Side-chain replacements in a minibinder for dephospho-CoA kinase

The target was a cyanobacterial dephospho-CoA kinase, the enzyme that catalyses the last step of coenzyme A synthesis. Its binding site was largely helical, with charged and polar side chains surrounding several hydrophobic ones. All structures and binding effects described here were computed, not measured.

Target sequence: MKRIIGLTGGIATGKTTVANYLADAYNLPILDADIYAREAVAVNSLLLQQIVKRYGEKILLTDGSLNRQKLGEIIFNNQQERLWTDNLIHPYVGDRLSVAIKETSVETLVSVVPLLFEAGMTDLVTEIWVVSCSEQQQLERLMQRNQLTLEQAQARISSQMSLKEKIQKADIVLDNSSNVEELLQQVDIAIFR

Starting binder, 89 residues: MSLLERLQALAEENFGDRIVVKQNPDDPNVFYAFEESGEALEIFVDGDEFTWKLWVPHAIDTEEPGDEAMATLGRFLDLIEEKGILRKR

Structure prediction before any mutation:
Amino acid sequence: MKRIIGLTGGIATGKTTVANYLADAYNLPILDADIYAREAVAVNSLLLQQIVKRYGEKILLTDGSLNRQKLGEIIFNNQQERLWTDNLIHPYVGDRLSVAIKETSVETLVSVVPLLFEAGMTDLVTEIWVVSCSEQQQLERLMQRNQLTLEQAQARISSQMSLKEKIQKADIVLDNSSNVEELLQQVDIAIFR
Amino acid sequence: MSLLERLQALAEENFGDRIVVKQNPDDPNVFYAFEESGEALEIFVDGDEFTWKLWVPHAIDTEEPGDEAMATLGRFLDLIEEKGILRKR
Repeated sequence: MKRIIGLTGGIATGKTTVANYLADAYNLPILDADIYAREAVAVNSLLLQQIVKRYGEKILLTDGSLNRQKLGEIIFNNQQERLWTDNLIHPYVGDRLSVAIKETSVETLVSVVPLLFEAGMTDLVTEIWVVSCSEQQQLERLMQRNQLTLEQAQARISSQMSLKEKIQKADIVLDNSSNVEELLQQVDIAIFR
Repeated sequence: MSLLERLQALAEENFGDRIVVKQNPDDPNVFYAFEESGEALEIFVDGDEFTWKLWVPHAIDTEEPGDEAMATLGRFLDLIEEKGILRKR
């Protein structure tokens, strides 16, 4: 049975630091769910064709790619269309991730899934690792990284499931509130559990 | 110029098609600003003041694209106040 680490966390908590360390120090394969999400709606994809069939060609930009702004307008305040879109895309991402997991020959691998809980993908992994830090640290990193005001950074954090709720559902919590050395020591302990 | 037209002009002048402003058809005091990634603001007006909420589509959104969208929408919010169109509550 493969050990499948689902790596997630909050915005700006340090998931990339953990993923890079697992790849570099332990030579673990890293699967990135965002690749499959982008693939799902890539130019001429089957799912994009289904989106066009439902909403018309206005849903495409001139280069044939998805007009995300127009899709947002359609699904905003329309739960039926939001659910239709979610139920189209999320199973594709899950299936692609499952195939990639099966095709990986090693006994331990990492799936980086920022929206692991929000997309209902927890059944695809055997362990849930949540990278955490303080809310103040998340805010400071977002404000510097994206030139946001405090209120804007707070809104961005609030757009996802709360970090506290993710921690409550995690098998392993990696605390990035101190320094990188202490974070990586926790990774070393967690990898041998 | 109506408030809607002022907000639309602000968006067009500073962001072109990257932000599209619409008004709630059932509530003249509620506006939406849709960003090219599909993220949006709901803008709630009360007199000359406003509040706002961020809306994020989960199906096609990733953490990194959302950060850029918020920076763009955040700049739009700042401009609303800088140009004296509305005051943040």

The site included the target's helical residues from R68 to F76, those from R82 to H90, and a stretch from L142 to Q160. Each mutant was built on, and compared with, the best design so far, called the template. The starting binder was the first template.

1. In F34G/A59V, binder strand residue F34 had lain against target G72, E73 and F76, with a backbone hydrogen bond to Q69. Binder loop residue A59 had touched target T85 and D86. Predicted binding dropped sharply, and no reliable complex emerged. Removing the ring probably emptied an important contact, although valine may have contributed.

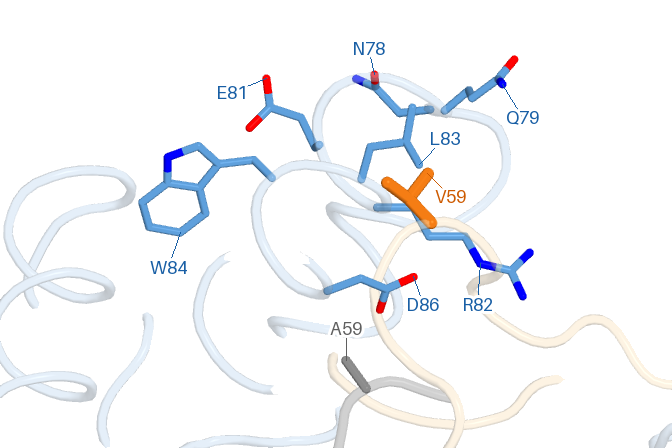
A59V overlaid on the template's pose near target R82 and D86, with the old side chain gray, the new one orange and target residues blue. Only one of the repeated predictions is pictured each time, with dashes for its possible hydrogen bonds; the text counts only contacts that most of the models share.

2. F34W/V56F enlarged the same binder ring and a loop valine that had rested on target S159. Modelled binding worsened greatly. The mutant found no dependable pose, perhaps because one or both larger side chains did not fit.

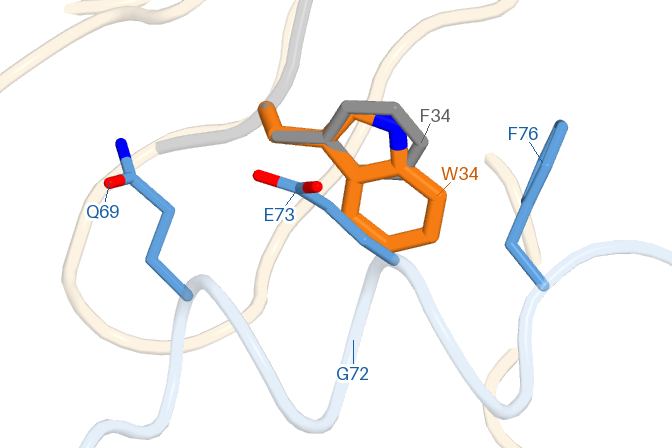
F34W overlaid on the template's pose beside target Q69, G72, E73 and F76.

3. L54P/V56L changed that valine again, along with a binder strand leucine that had contacted target A155 and R156. The pair made for a far worse predicted binder, with no convincing placement on the target. Proline, which lacks a backbone NH and suits strands poorly, was the likelier cause.

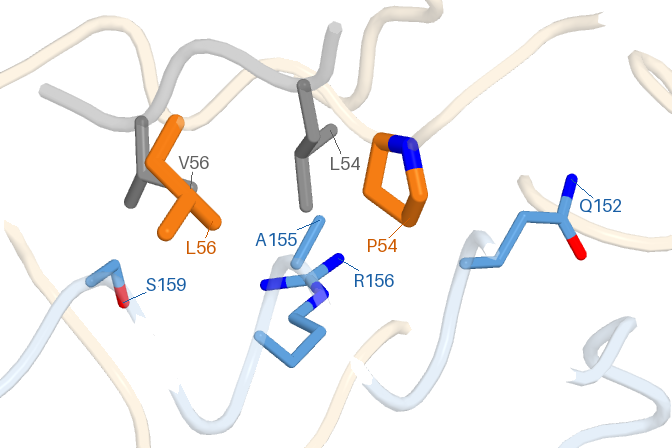
L54P/V56L near target Q152, A155, R156 and S159.

4. M70W replaced a binder helix methionine lying against target L148, Q152 and R156. Its computed affinity trailed the template's. Tryptophan kept those neighbours and hydrogen-bonded to the Q152 backbone, but the salt bridge from binder E63 to target K15 disappeared. The rigid ring may have displaced the helix where flexible methionine had fitted.

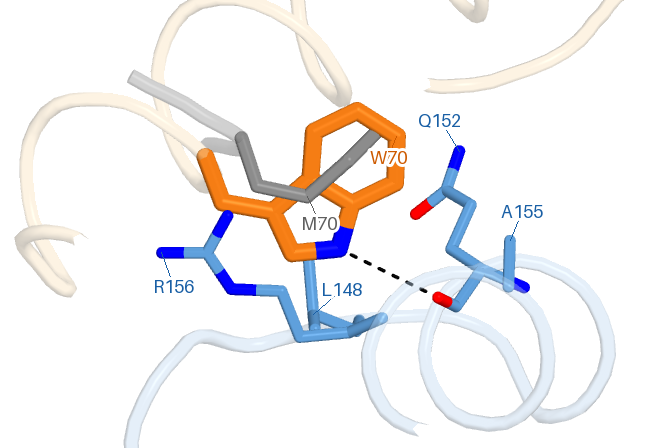
M70W among target L148, Q152, A155 and R156.

5. L54P alone removed the binder leucine next to target A155 and R156. The predicted outlook for binding was strongly negative, again without a trustworthy pose. Proline was therefore enough to account for mutant 3, presumably through strand distortion or lost packing, and the effect of V56L remained unknown.

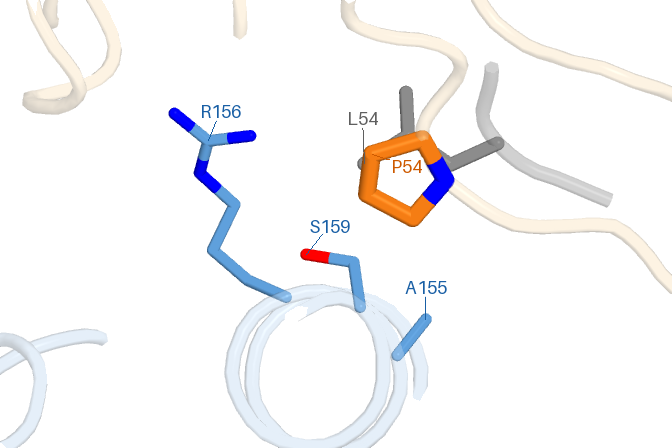
L54P beside target A155, R156 and S159.

6. E36D/E42A shortened two binder glutamates. Loop residue E36 had formed a backbone-to-backbone hydrogen bond with target Q69, and strand residue E42 had leaned on target F76. The mutant was predicted to be inferior to the template. D36 kept the bond, but A42 scarcely reached F76. Although binder A40 now met that ring, losing the longer side chain was a plausible cause.

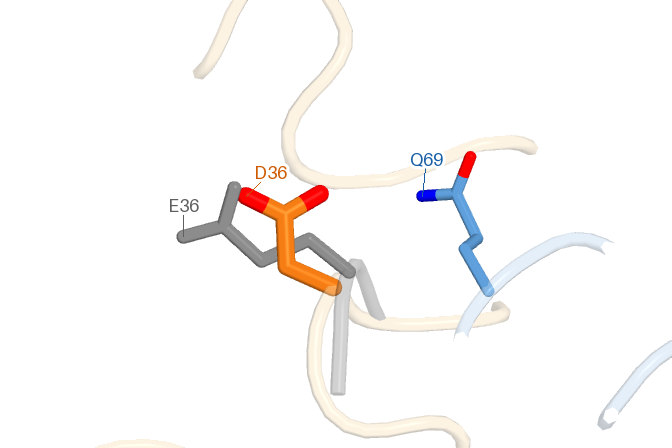
E36D beside target Q69.

7. V20K/R87K replaced a binder strand valine that touched target Q69 and a loop arginine with no lasting target contact. Predicted binding rose, and this mutant became the template. K20 still lay against Q69, while K87 stayed clear of the target. Lysine's long stem and charged tip may have suited this polar surface near target E73, but the contacts did not explain the gain or assign it to either replacement.

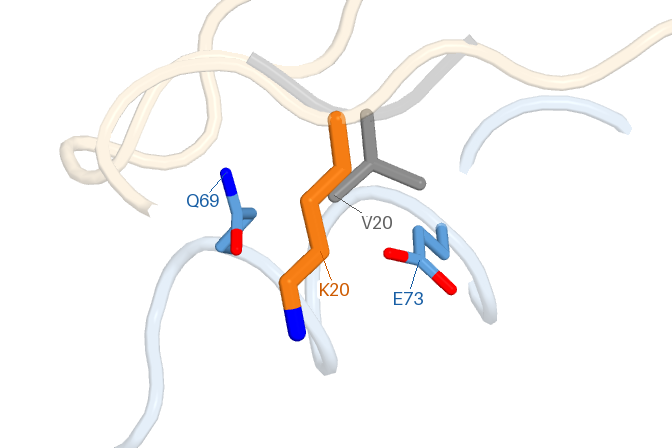
V20K near target Q69 and E73.

8. S37N altered a binder loop serine that only grazed target R68. Modelled binding held about level, and the template was retained. Asparagine made equally little contact, as might be expected of a small polar exchange at the interface's edge.

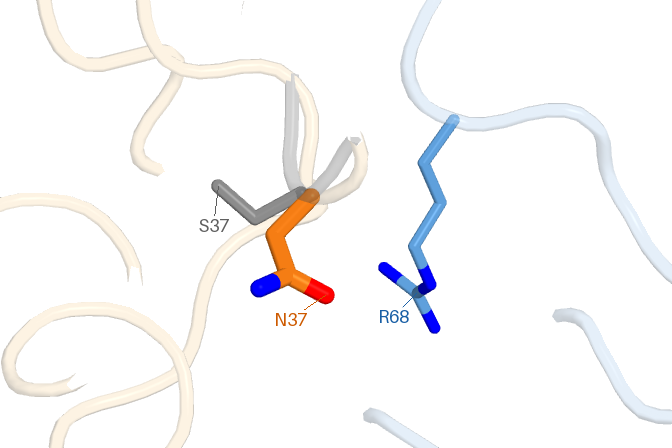
S37N near target R68.

9. F34R exchanged the binder ring over target G72, E73 and F76 for a charged chain. It made for a much worse predicted binder, with no reliable pose. This single replacement showed that position 34 mattered in itself. Together with the glycine and tryptophan mutants, it suggested that the shallow surface at G72 favored a flat, nonpolar group of phenylalanine's size.

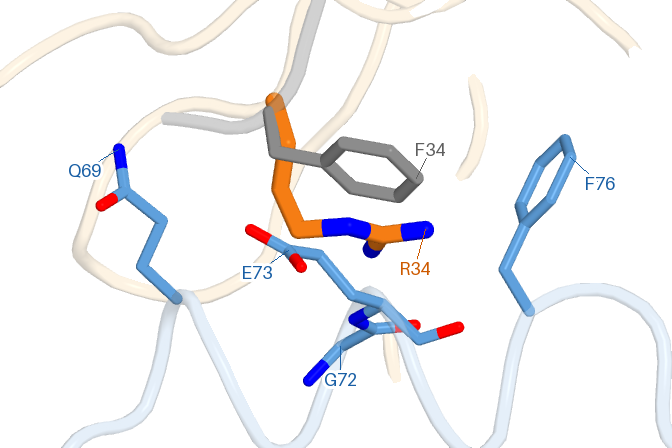
F34R overlaid on the template's pose beside target Q69, G72, E73 and F76.

10. G66A/M70W enlarged two binder helix residues: G66, which brushed target R156, and M70, which contacted target L148, Q152 and R156. Computed affinity fell far below the template's. A66 made no steady contact and W70 no longer packed against Q152. Hydrogen bonds from binder W52 to target E151 and from binder E63 to target R156 also vanished. Alanine may have compounded the poor fit of tryptophan, though the template had changed since mutant 4.

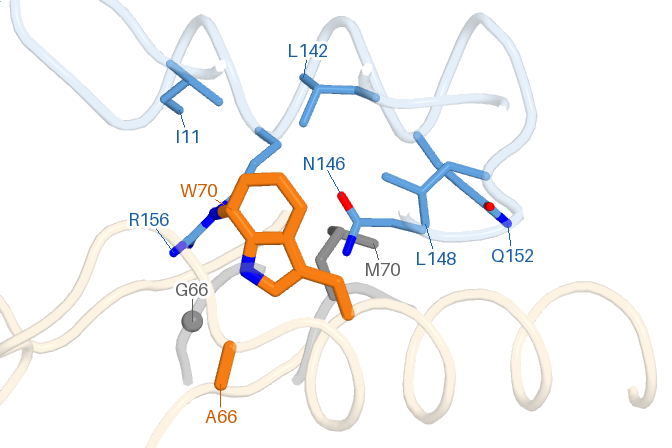
G66A/M70W near target L142, N146, L148, Q152 and R156.

11. W52E replaced a binder strand tryptophan that had covered target E151, Q152 and A155 and hydrogen-bonded to E151. The predicted outlook was very unfavorable, and no credible complex formed. Glutamate probably both sacrificed a broad packing surface and brought a repelling charge toward E151.

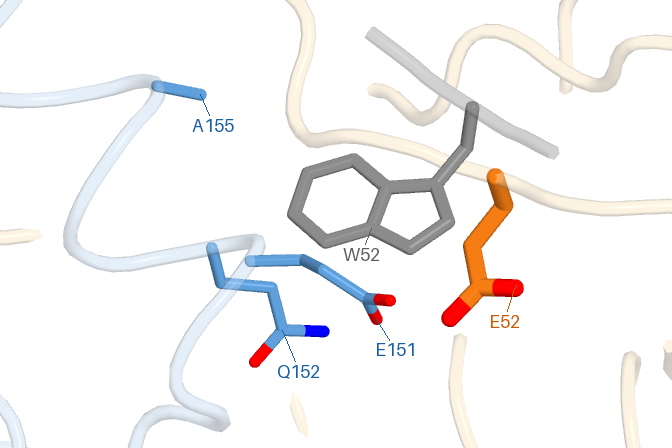
W52E beside target E151, Q152 and A155.

12. P65E replaced a binder helix proline that had no persistent target contact. The mutant was predicted to be superior and became the template. E65 formed a salt bridge with target R68, while several other contacts shifted, including loss of the bridge from binder E39 to target R156. The new charge pair was the likely benefit, and removing proline may also have eased the helix.

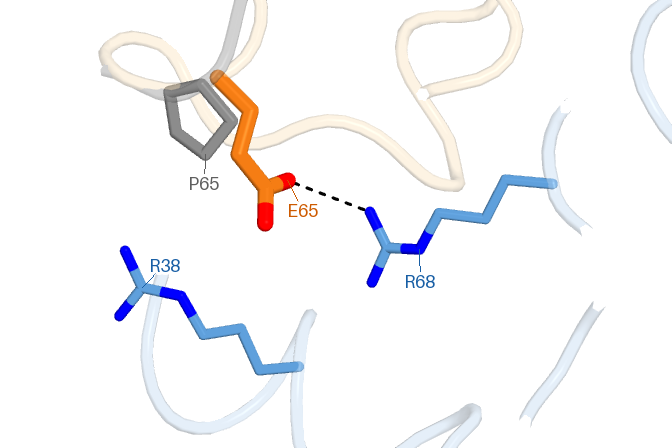
P65E near target R38 and R68.

13. In Y32F/E63L, binder strand residue Y32 had rested on target F76. Binder helix residue E63 had formed a salt bridge with target K15, hydrogen-bonded to R156 and Q160, and touched P114. Predicted binding dropped steeply. F32 preserved the aromatic contact, whereas L63 kept only P114. Loss of the polar network was the more probable cause, although the replacements were not separated.

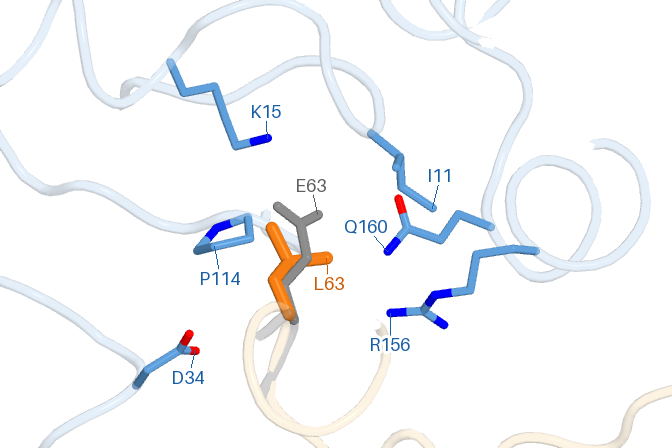
E63L among target I11, K15, D34, P114, R156 and Q160.

14. S2T/D61I changed a binder serine with no steady target contact and a loop aspartate that had formed a salt bridge with target R68. Modelled binding improved, and this mutant became the template. T2 remained uninvolved and I61 hardly touched R68, but binder L54 gained contact with target R156, and binder E63 with target I11. With binder E65 already serving R68, the aspartate may have been dispensable. Neither replacement could be credited alone.

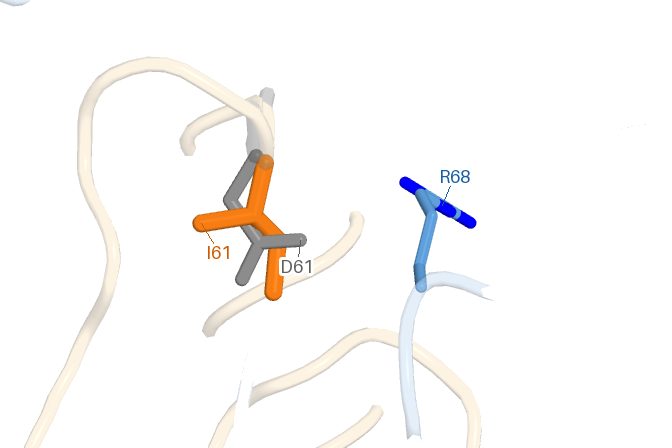
D61I near target R68.

15. E35F/A59D replaced a binder strand glutamate that barely reached target Q69 and the loop alanine then lying against target D86 and I89. The pair made for a worse predicted binder. F35 added no appreciable contact, while D59 lost I89 and sat close to the like charge of D86. Repulsion was a reasonable explanation, and both mutants at position 59 were consistent with a preference for a small, neutral residue.

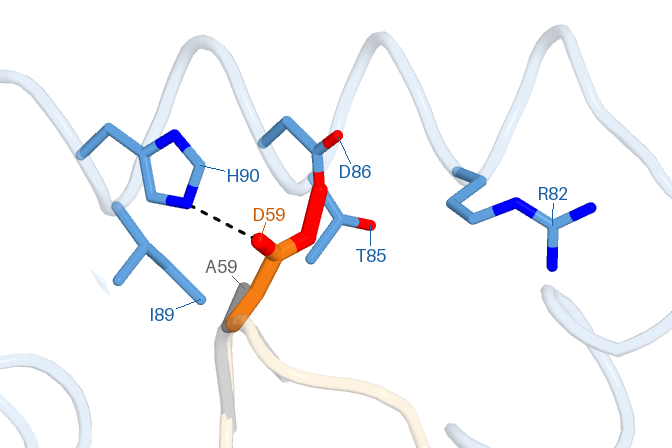
A59D near target R82, T85, D86, I89 and H90.

16. K20L/G38L changed two binder strand residues: K20, which lay against target Q69, and G38, which skirted target R68, Q69 and G72. Computed affinity trailed the template's by a wide margin. L38 packed against target R68 and L71, but L20 barely met Q69, and binder E36 lost its backbone bond to that residue. Bulk at position 38 may have pried the surfaces apart, though losing lysine could also have mattered.

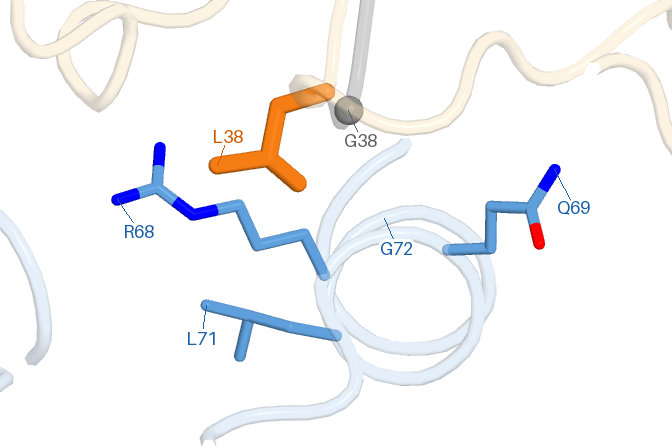
G38L beside target R68, Q69, L71 and G72.

17. E36K/P57V altered two binder loop residues, the glutamate whose backbone bonded to target Q69 and a proline that just touched target I75. The predicted outlook was negative. K36 kept the bond, as aspartate had, and V57 packed against I75. However, binder A40 and E42 lost target F76, and binder L54 lost target R156. Either a looser loop or the reversed charge might have shifted the binder.

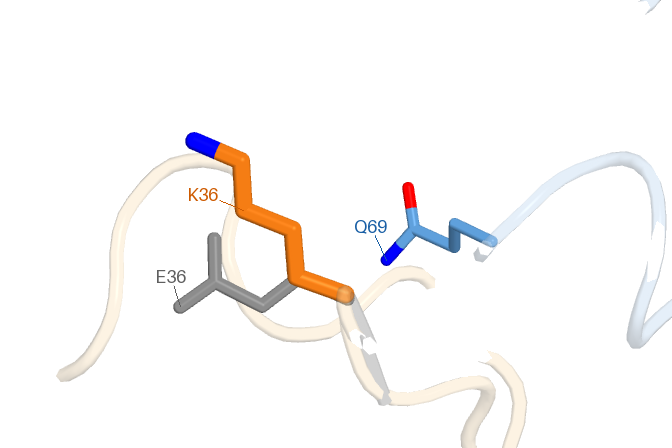
E36K beside target Q69.

18. W55F reduced a binder strand tryptophan that had contacted target G72, I75, F76 and R82. The mutant was predicted to be on par with the template, which was retained. Phenylalanine kept all but G72, suggesting that the smaller ring supplied the packing that mattered.

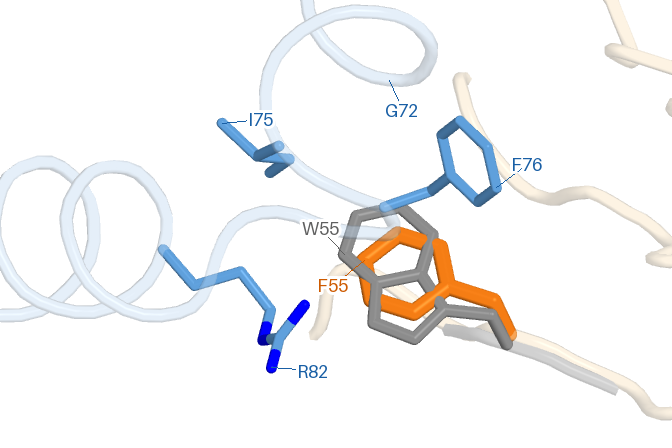
W55F among target G72, I75, F76 and R82.

The best design overall was mutant 14, carrying S2T/V20K/D61I/P65E/R87K. It was predicted to bind far better than the starting binder, with a confidently modelled interface.

Final binder: MTLLERLQALAEENFGDRIKVKQNPDDPNVFYAFEESGEALEIFVDGDEFTWKLWVPHAIITEEEGDEAMATLGRFLDLIEEKGILKKR

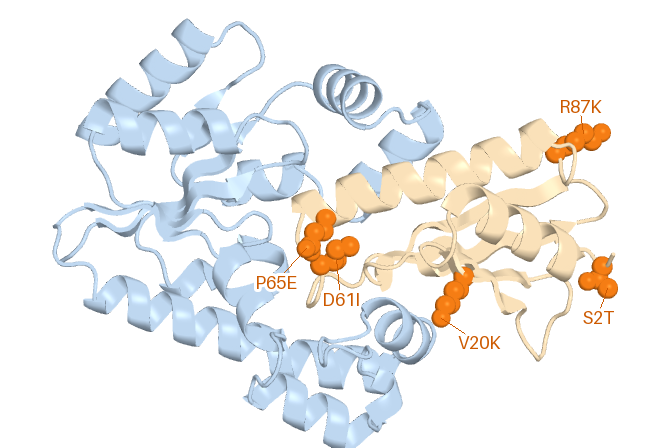
The final complex, with the target pale blue, the binder pale orange and side chains that differ from the start shown as orange spheres.

The predictions favored a binder that covered two target surfaces. On the one around target G72, I75 and F76, they favored phenylalanine at binder position 34 and either tryptophan or phenylalanine at 55, supported by Y32 and E42 and by backbone bonds to target Q69. On the one from target L148 to R156, they favored tryptophan at binder position 52, leucine at 54 and flexible methionine at 70. Acidic binder residues met the target's basic ones: E65 paired with R68, E63 with K15, and the untested D67 with R145 and R156. Lysine at binder position 20 and isoleucine at 61 were favored only as members of pairs.

The predictions argued against proline at binder position 54, arginine at 34, tryptophan at 70 and an acid facing target E151. Less directly, because other replacements accompanied them, they also disfavored an acid facing target D86, a nonpolar residue at binder position 63, and added bulk at binder positions 38, 56 and 66.